The target is an Archease domain-containing protein from Archaea.

Target sequence: MPYMILKDEATADVAFVVQEKNLKDIFQTSAKAVFNTLVETKSVGKTIVKELYLEETDPEKLLLKFLEEIVYIKDADNMVFSSVEISLAQGHAMILRAQLLGENIDPKKHKLKLDVKAVTLHMFRLQKKKNGWEAKFVLDI

Starting minibinder: GREERERRRQRLIERAFDAALAELRELRERQRGKDRDDVDHLIEGAERYLRRKRERPLNLAAARQMSYALRNGAREFGDRLAQLARRFEEAMAQ

Modelled complex:
């Protein structure tokens, strides 16, 4: 997993640094970090697909919205996820199409870990780097 | 639980969204740069939840997620946002 966990044990927060060569992989790996925070993803089947369509002119805002939508769907639809399929296209705005693959939470089947309440705004960053991209974000648990 | 109590809860949640938008729009005007972007994000989130009621009626998940976002935002923008979050929480408890 091309991300590192920067855990602050003094608070109920989990921090991540994600480094990838391209934006599609930033989105994919960031989503997987959220999935893995919620549950051991090996225990999660792919029986339900949730489709997302998001637009933003700023890729940082698009990534933030994407991660927040994952948290919303988890809560609203009582789901956990094991994988995601992502398409990014650049036009006037950047367009994300994603398919989240998972299933309804079943505590007898799923090895649940930490619930995620929110993505913290003030620490959210997506930066172009010399050899790729770097995302930094914090999950409120 | 009765239908009348559920309708009251829905009205209180809608009023909480309206109050949050009014306060966030005022706060936005006093912010610049990243802080303004963060407030804009909260505004857009609230607007998105309100638009969804045509496809997915305002539910407890939308109210809960907005409350979490406001409490998280309070870390940066102060107790006023926590007060807004509490309004959602009180509405959900009806």
């Amino acid at each position: 997993m091309p991300y590192m966990i920067l855990k602050d044990e003094a608070t109920a927060d989990v921090a991540f640094v994600v480094q990838e060569k391209n934006l599609k992989d930033i989105f994919q790996t960031s989503a997987k970090a959220v999935f893995n925070t919620l549950v051991e993803t090996k225990s999660v089947g792919k029986t339900i697909v949730k489709e997302l369509y998001l637009e933003e002119t700023d890729p940082e805002k698009l990534l933030l919205k994407f991660l927040e939508e994952i948290v919303y769907i988890k809560d609203a639809d009582n789901m956990v996820f094991s994988s995601v399929e992502i398409s990014l296209a650049q036009g006037h705005a950047m367009i994300l199409r994603a398919q989240l693959l998972g299933e309804n939470i079943d505590p007898k089947k799923h090895k649940l870990k930490l619930d995620v309440k929110a993505v913290t705004l003030h620490m959210f960053r997506l930066q172009k780097k010399k050899n790729g991209w770097e995302a930094k974000f914090v999950l409120d648990i | 639980g009765r239908e009348e109590r559920e309708r009251r809860r829905q009205r209180l949640i809608e009023r909480a969204f309206d109050a949050a938008l009014a306060e966030l729009r005022e706060l936005r005007e006093r912010q610049r740069g990243k802080d303004r972007d963060d407030v804009d994000h909260l505004i857009e989130g609230a607007e998105r939840y309100l638009r969804r009621k045509r496809e997915r009626p305002l539910n407890l998940a939308a109210a809960r997620q907005m409350s979490y976002a406001l409490r998280n935002g309070a870390r940066e923008f102060g107790d006023r946002l926590a007060q807004l979050a509490r309004r959602f929480e009180e509405a959900m408890a009806q």

Every structure and every effect on binding described here comes from a calculation, not an experiment.

## Variant 1: N72Q

Binder N72, on helix 3, rests against target T120 and hydrogen bonds to both that residue and the backbone of L121. With N72Q, predicted engagement of the target is essentially unchanged.

The longer amide bonds to the backbone of target V119 and L121, while other contacts come and go, apparently an even trade. The starting sequence remains the working design, the best so far and the base for the next mutation.

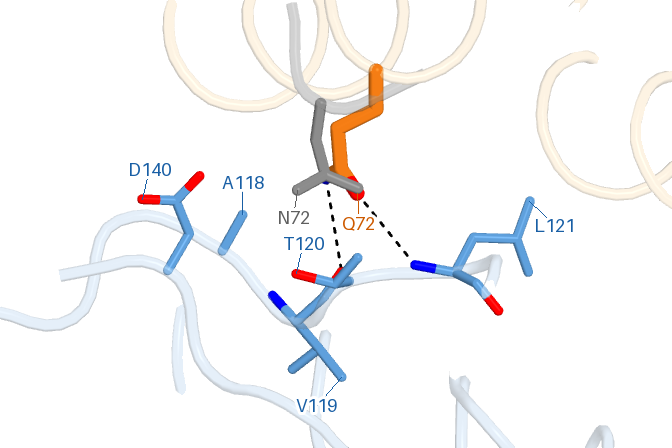
N72Q beside target V119, T120 and L121, with the old side chain in gray, the new one in orange and target residues in blue. Only one of the repeated predictions is pictured each time, with dashes for its possible hydrogen bonds; the text counts only contacts that most of the models share.

## Variant 2: R64M

Binder R64, also on helix 3, forms a salt bridge with target D75. R64M is likely to be detrimental to binding, relative to the working design.

Methionine still touches D75 but offers no opposite charge, which probably explains the loss. R64 stays.

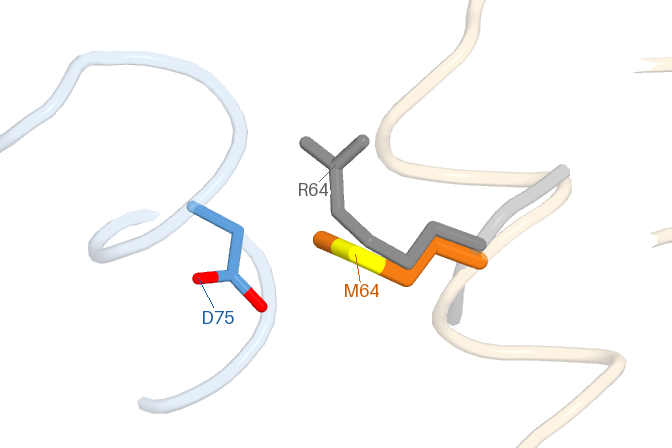
R64M next to target D75.

## Variant 3: Q65K

The neighboring binder residue, Q65, lies against target Y72 and hydrogen bonds to D75. After Q65K, the predicted affinity is lower.

Lysine gains a salt bridge to target D75 but brings its charge close to target K74. Binder R64 loses its own bridge to D75, and binder R56 and N72 each lose a hydrogen bond. The new charge may simply compete with an existing one, and the mutation is dropped.

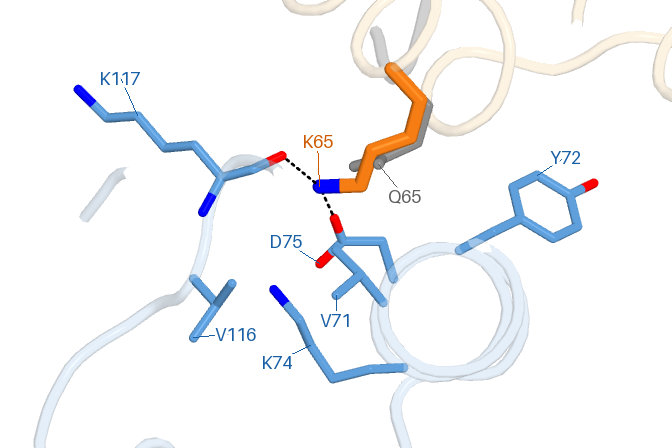
Q65K among target V71, Y72, K74 and D75.

## Variant 4: Y49I+R52I

On binder helix 2, Y49 and R52 both lean on target Y72, and R52 also pairs with target E69. In a phrase, the prediction for Y49I+R52I is much worse.

The variant has no reliably modelled binding position. Short, branched isoleucines plausibly replace neither the aromatic ring nor the long charged arm, though the two effects can't be separated. Neither mutation is kept.

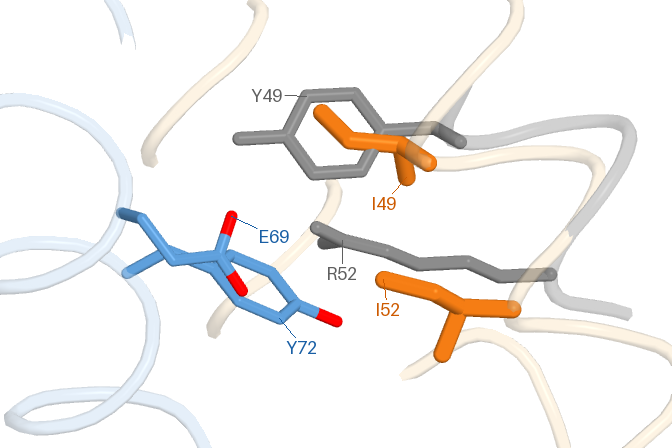
Y49I+R52I near target E69 and Y72.

## Variant 5: H41Y

Binder H41, on helix 2, nestles against target L64, E68 and L121 and hydrogen bonds to E68. With H41Y, modelled engagement falls sharply.

Tyrosine keeps all the same partners, so the local contacts don't explain the drop. Binder R56, N72 and R75 each lose a polar contact, hinting that the larger ring shifts the whole binder. H41 stays.

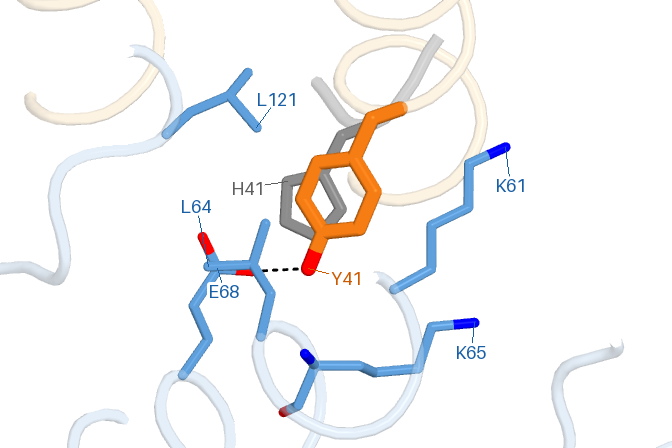
H41Y with target L64, E68 and L121.

## Variant 6: R75T

From binder helix 3, R75 forms salt bridges with D13 and D140 on the target's strands. R75T is likely to be neutral for binding.

Threonine gives up both bridges and only grazes target H122. Salt bridges exposed to water often contribute little, which may be the case here. The working design is unchanged.

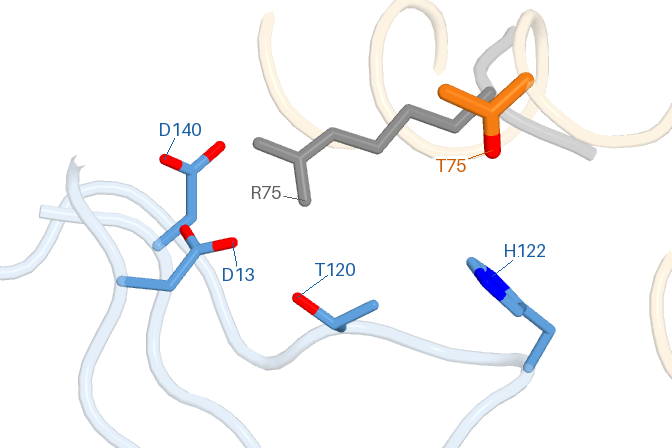
R75T near target D13, H122 and D140.

## Variant 7: E76Q

Binder E76, on helix 3, sits against target H122. After E76Q, the predicted affinity is higher.

Glutamine makes the same contact, so there is no new interaction to credit. One possibility is that removing a negative charge suits a region that includes the target's acidic D13 and D140. E76Q joins the working design.

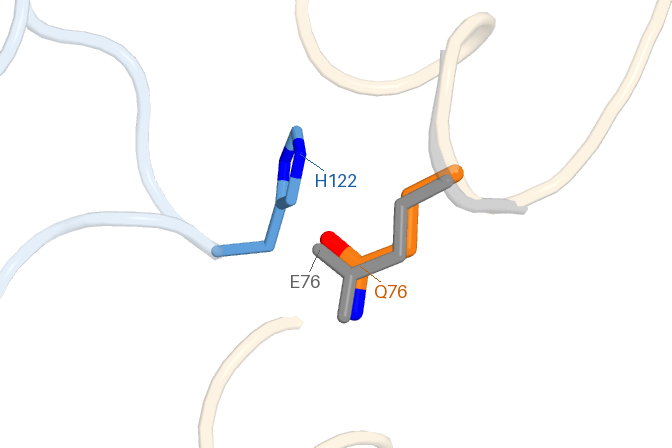
E76Q against target H122.

## Variant 8: R64F

This variant puts an aromatic ring in place of binder R64, the salt-bridge partner of target D75. The short verdict on R64F is far worse, as computed.

No dependable bound arrangement emerges. Like methionine, phenylalanine cannot pair with the aspartate, and its rigid bulk may be harder still to accommodate. R64 is retained.

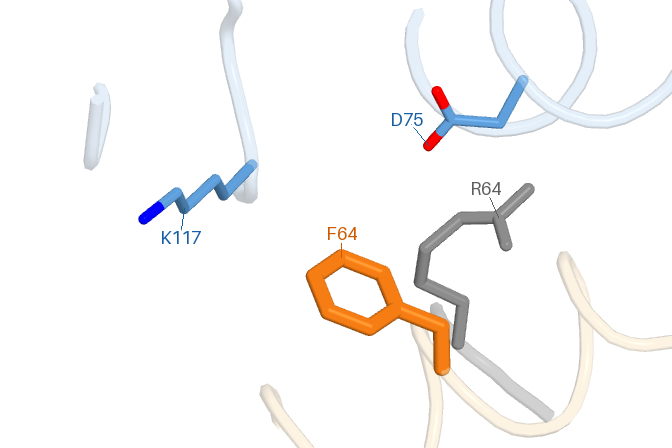
R64F near target D75 and K117.

## Variant 9: R56Q+Y68D

Binder R56, in the loop between helices 2 and 3, hydrogen bonds to target Y72 and pairs with D77, but also lies near the like-charged K50. Binder Y68, on helix 3, rests on target K117. With R56Q+Y68D, predicted engagement intensifies.

Binder Q56 only brushes target Y72, while D68 keeps the contact with K117. Elsewhere, binder N59 and A61 pick up contacts with Y72, binder K34 bonds to the backbone of target L121, and binder Q65 loses its bond to target D75.

Less repulsion from K50 could help, as could an acid near K117, but neither mutation can claim the credit alone. Both enter the working design.

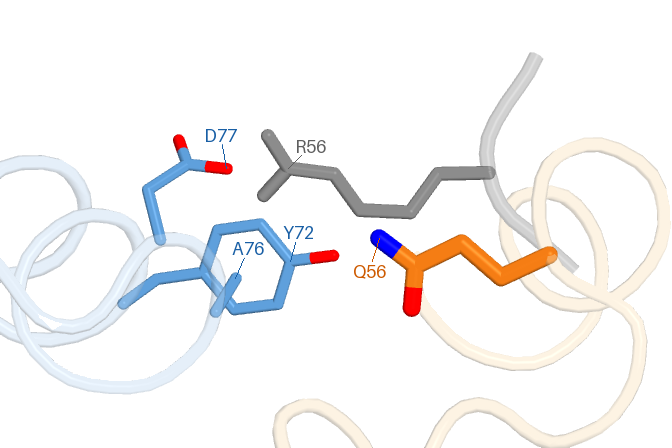
The R56Q half of the pair, with target Y72, A76 and D77.

## Variant 10: K34R

Binder K34, on helix 2, now hydrogen bonds to the backbone of target L121. Relative to the working design, K34R is expected to be neutral for binding.

Arginine instead forms a salt bridge with target E60 and bonds to the backbone of F124, while pressing against the positive R125. Attraction and repulsion may cancel out. K34 stays.

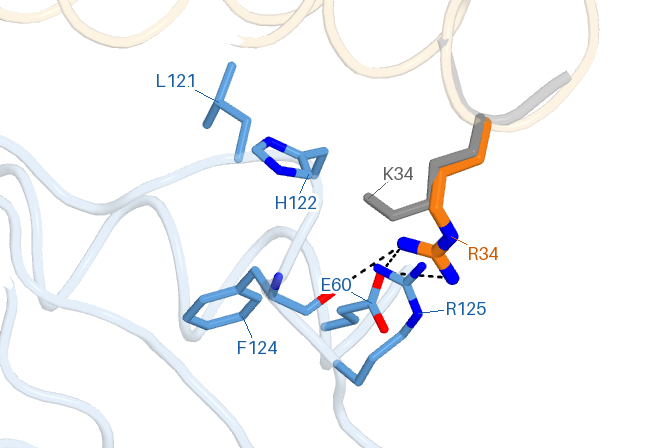
K34R among target E60, L121, F124 and R125.

## Variant 11: N72S

In the current model, binder N72 touches target A118 and T120 and hydrogen bonds to T120 and D140. After N72S, the predicted affinity is about the same.

Serine keeps only the bond to D140. Since glutamine was also tolerated, this position seems to accept polar side chains of several lengths. The working design keeps N72.

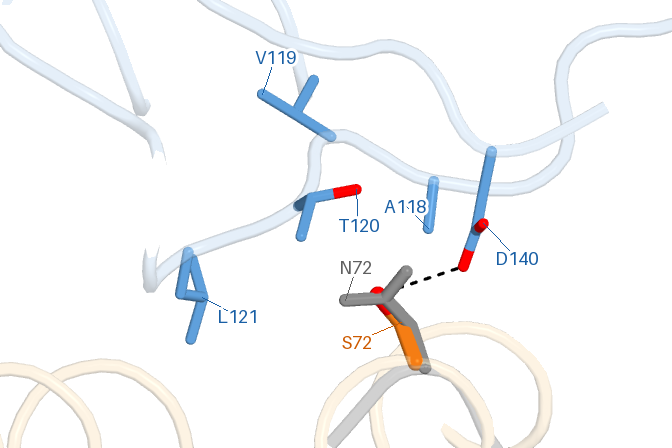
N72S near target A118, T120 and D140.

## Variant 12: D68E

Binder D68 lies against target K117, and D68E lengthens it by one carbon without changing the charge. In a word, the prediction is worse.

Glutamate still touches K117, but binder R52 loses its salt bridge to target E69. The extra length may disturb how the binder sits, so charge alone doesn't seem sufficient here. D68 remains.

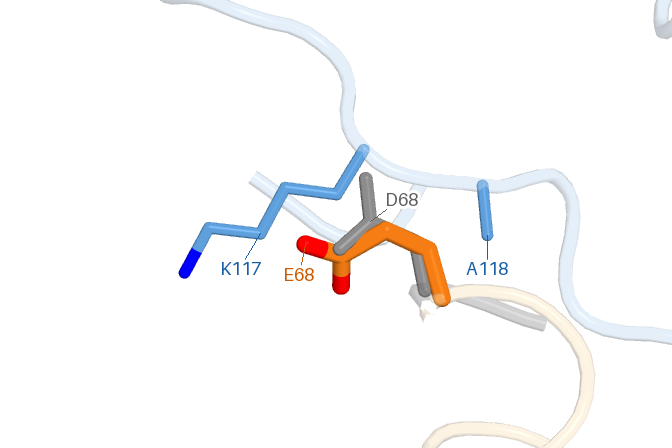
D68E beside target K117 and A118.

## Variant 13: Y49F

Binder Y49 makes only light contact with target Y72 in the working design. With Y49F, computed engagement holds steady.

Phenylalanine settles against Y72, while binder R52 and N59 lose their contacts with that ring. The hydroxyl of Y49 appears dispensable, but removing it brings no net gain, so the mutation is not adopted.

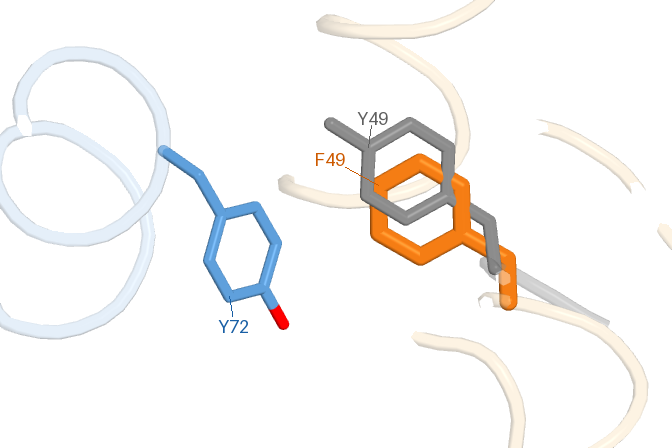
Y49F next to target Y72.

## Variant 14: A61E

Binder A61, on helix 3, tucks against target Y72, D75 and A76. A61E is likely to be strongly detrimental to binding.

Glutamate loses the Y72 contact and puts a negative charge next to D75. A snug spot beside an acid probably tolerates neither the added size nor the charge. A61 stays.

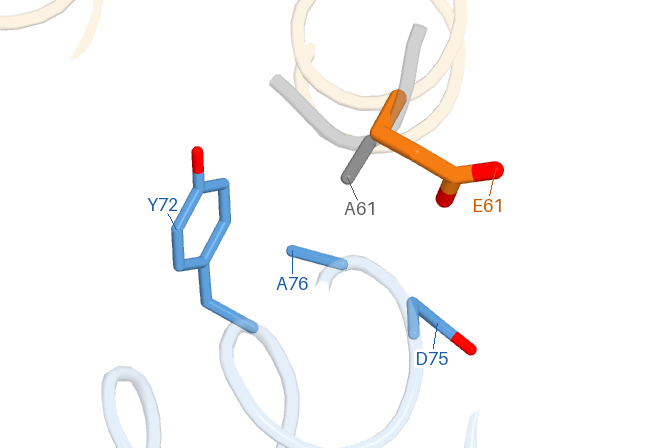
A61E against target Y72, D75 and A76.

## Variant 15: L42A

Binder L42, on helix 2, makes a hydrophobic contact with target L121. After L42A, the predicted affinity is much lower.

The model no longer places the binder with any certainty. Alanine is probably too short to cover L121, and it may also leave the binder's own helices less well packed. L42 is kept.

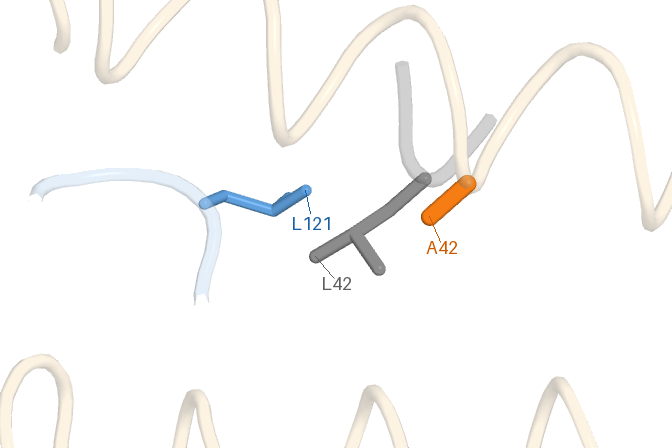
L42A near target L121, with the variant overlaid on the earlier design's pose.

## Variant 16: D38E

One helical turn away, binder D38 also touches target L121. Summed up briefly, D38E is predicted to be far worse.

Without a trustworthy bound model, there are no new contacts to inspect. A longer acid may crowd L121 or push its charge into nonpolar surroundings. The working design keeps D38.

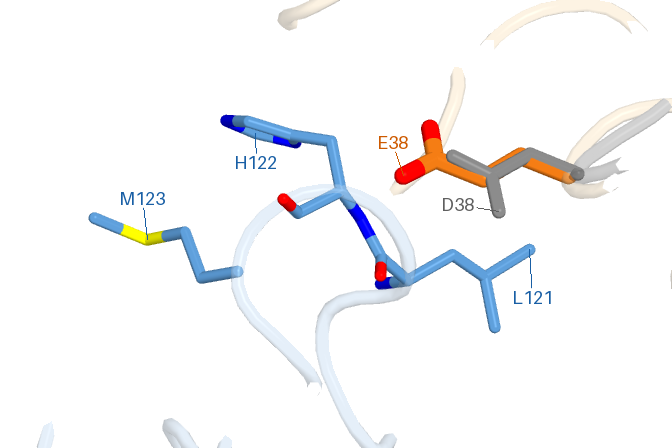
D38E near target L121, H122 and M123, with the variant overlaid on the earlier design's pose.

## Variant 17: R52K+A62G

Binder R52 pairs with target E69 and leans on Y72, while binder A62, on helix 3, just skims Y72. With R52K+A62G, predicted engagement stays about level.

Lysine makes no lasting contact with the target, and glycine remains at the fringe of Y72. Either both mutations matter little or their effects offset each other. The pair is set aside.

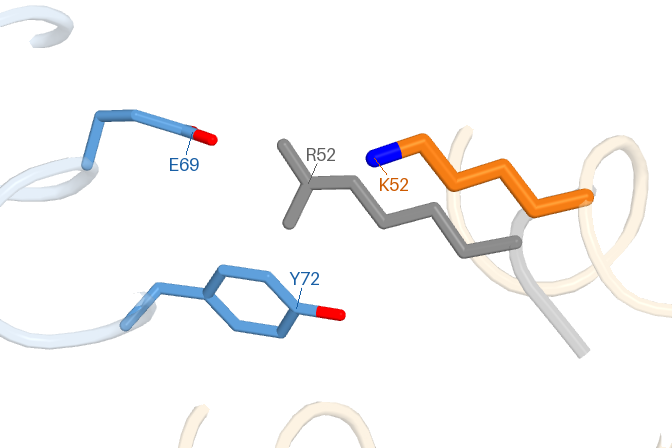
The R52K half of the pair, with target E69 and Y72.

## Variant 18: Q65N

Binder Q65 now bonds to the backbone of target E68 and lies against Y72. Q65N is likely to leave binding much as it is.

Asparagine keeps the Y72 contact and hydrogen bonds to target D75 instead. Either neutral amide seems able to find a partner without the cost seen with lysine. Q65 stays.

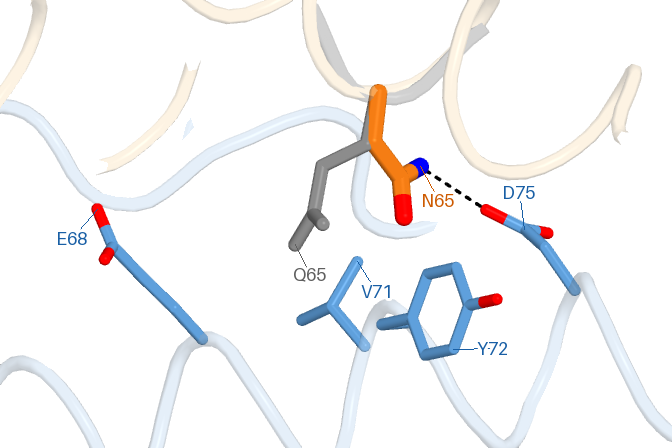
Q65N among target E68, V71, Y72 and D75.

## Variant 19: A62G

Here binder A62, at the edge of target Y72, becomes glycine with R52 left in place. After A62G, the predicted affinity is higher.

Glycine itself still hardly touches Y72, but binder Q65 gains a hydrogen bond to that residue's backbone. Losing the methyl group may let helix 3 settle more favorably. The result also suggests that R52K cancelled this benefit in variant 17. A62G joins the working design.

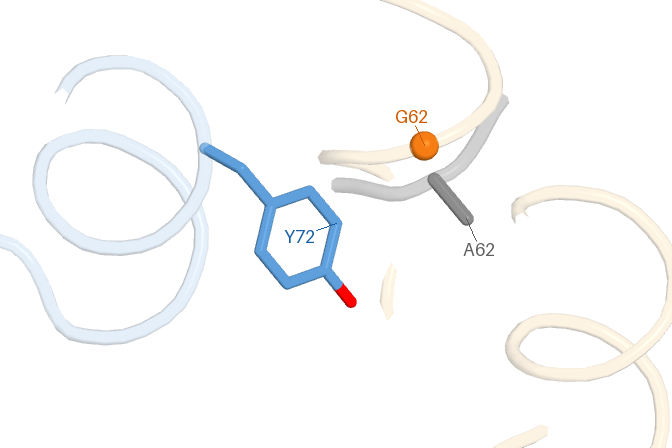
A62G beside target Y72.

## The resulting design

The best design overall carries R56Q+A62G+Y68D+E76Q. It is predicted to bind far better than the starting sequence, with a confidently modelled interface.

Final sequence: GREERERRRQRLIERAFDAALAELRELRERQRGKDRDDVDHLIEGAERYLRRKREQPLNLAGARQMSDALRNGARQFGDRLAQLARRFEEAMAQ

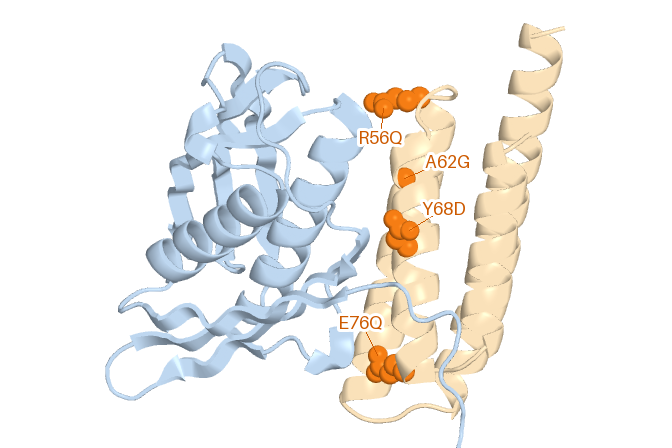
The final complex, with the target in pale blue, the binder in pale orange and side chains that differ from the start as orange spheres.

## What this target wants

The predictions favor a close fit around target L121 and its neighbors L64 and E68, supplied by binder D38, H41 and L42. Size appears critical here: a longer acid at 38, a larger ring at 41 and a smaller side chain at 42 all fare very badly.

Around target Y72, they favor an aromatic residue at binder position 49, arginine at 52 to reach target E69, small residues at 61 and 62, and a neutral amide at 65. Avoid glutamate at 61, lysine at 65 and the isoleucine pair at 49 and 52. Arginine at 64 beats both hydrophobic replacements, although its bridge to target D75 does not appear in the final model.

Toward target K117 and H122, the models prefer aspartate to glutamate at binder position 68 and glutamine to glutamate at 76. Glutamine at 56 is supported only in combination with Y68D. Binder positions 34, 72 and 75 tolerate the polar substitutions tried, even when hydrogen bonds or salt bridges change. Overall, the predictions favor preserving the fit at L121 and Y72 while tuning charge and size around it.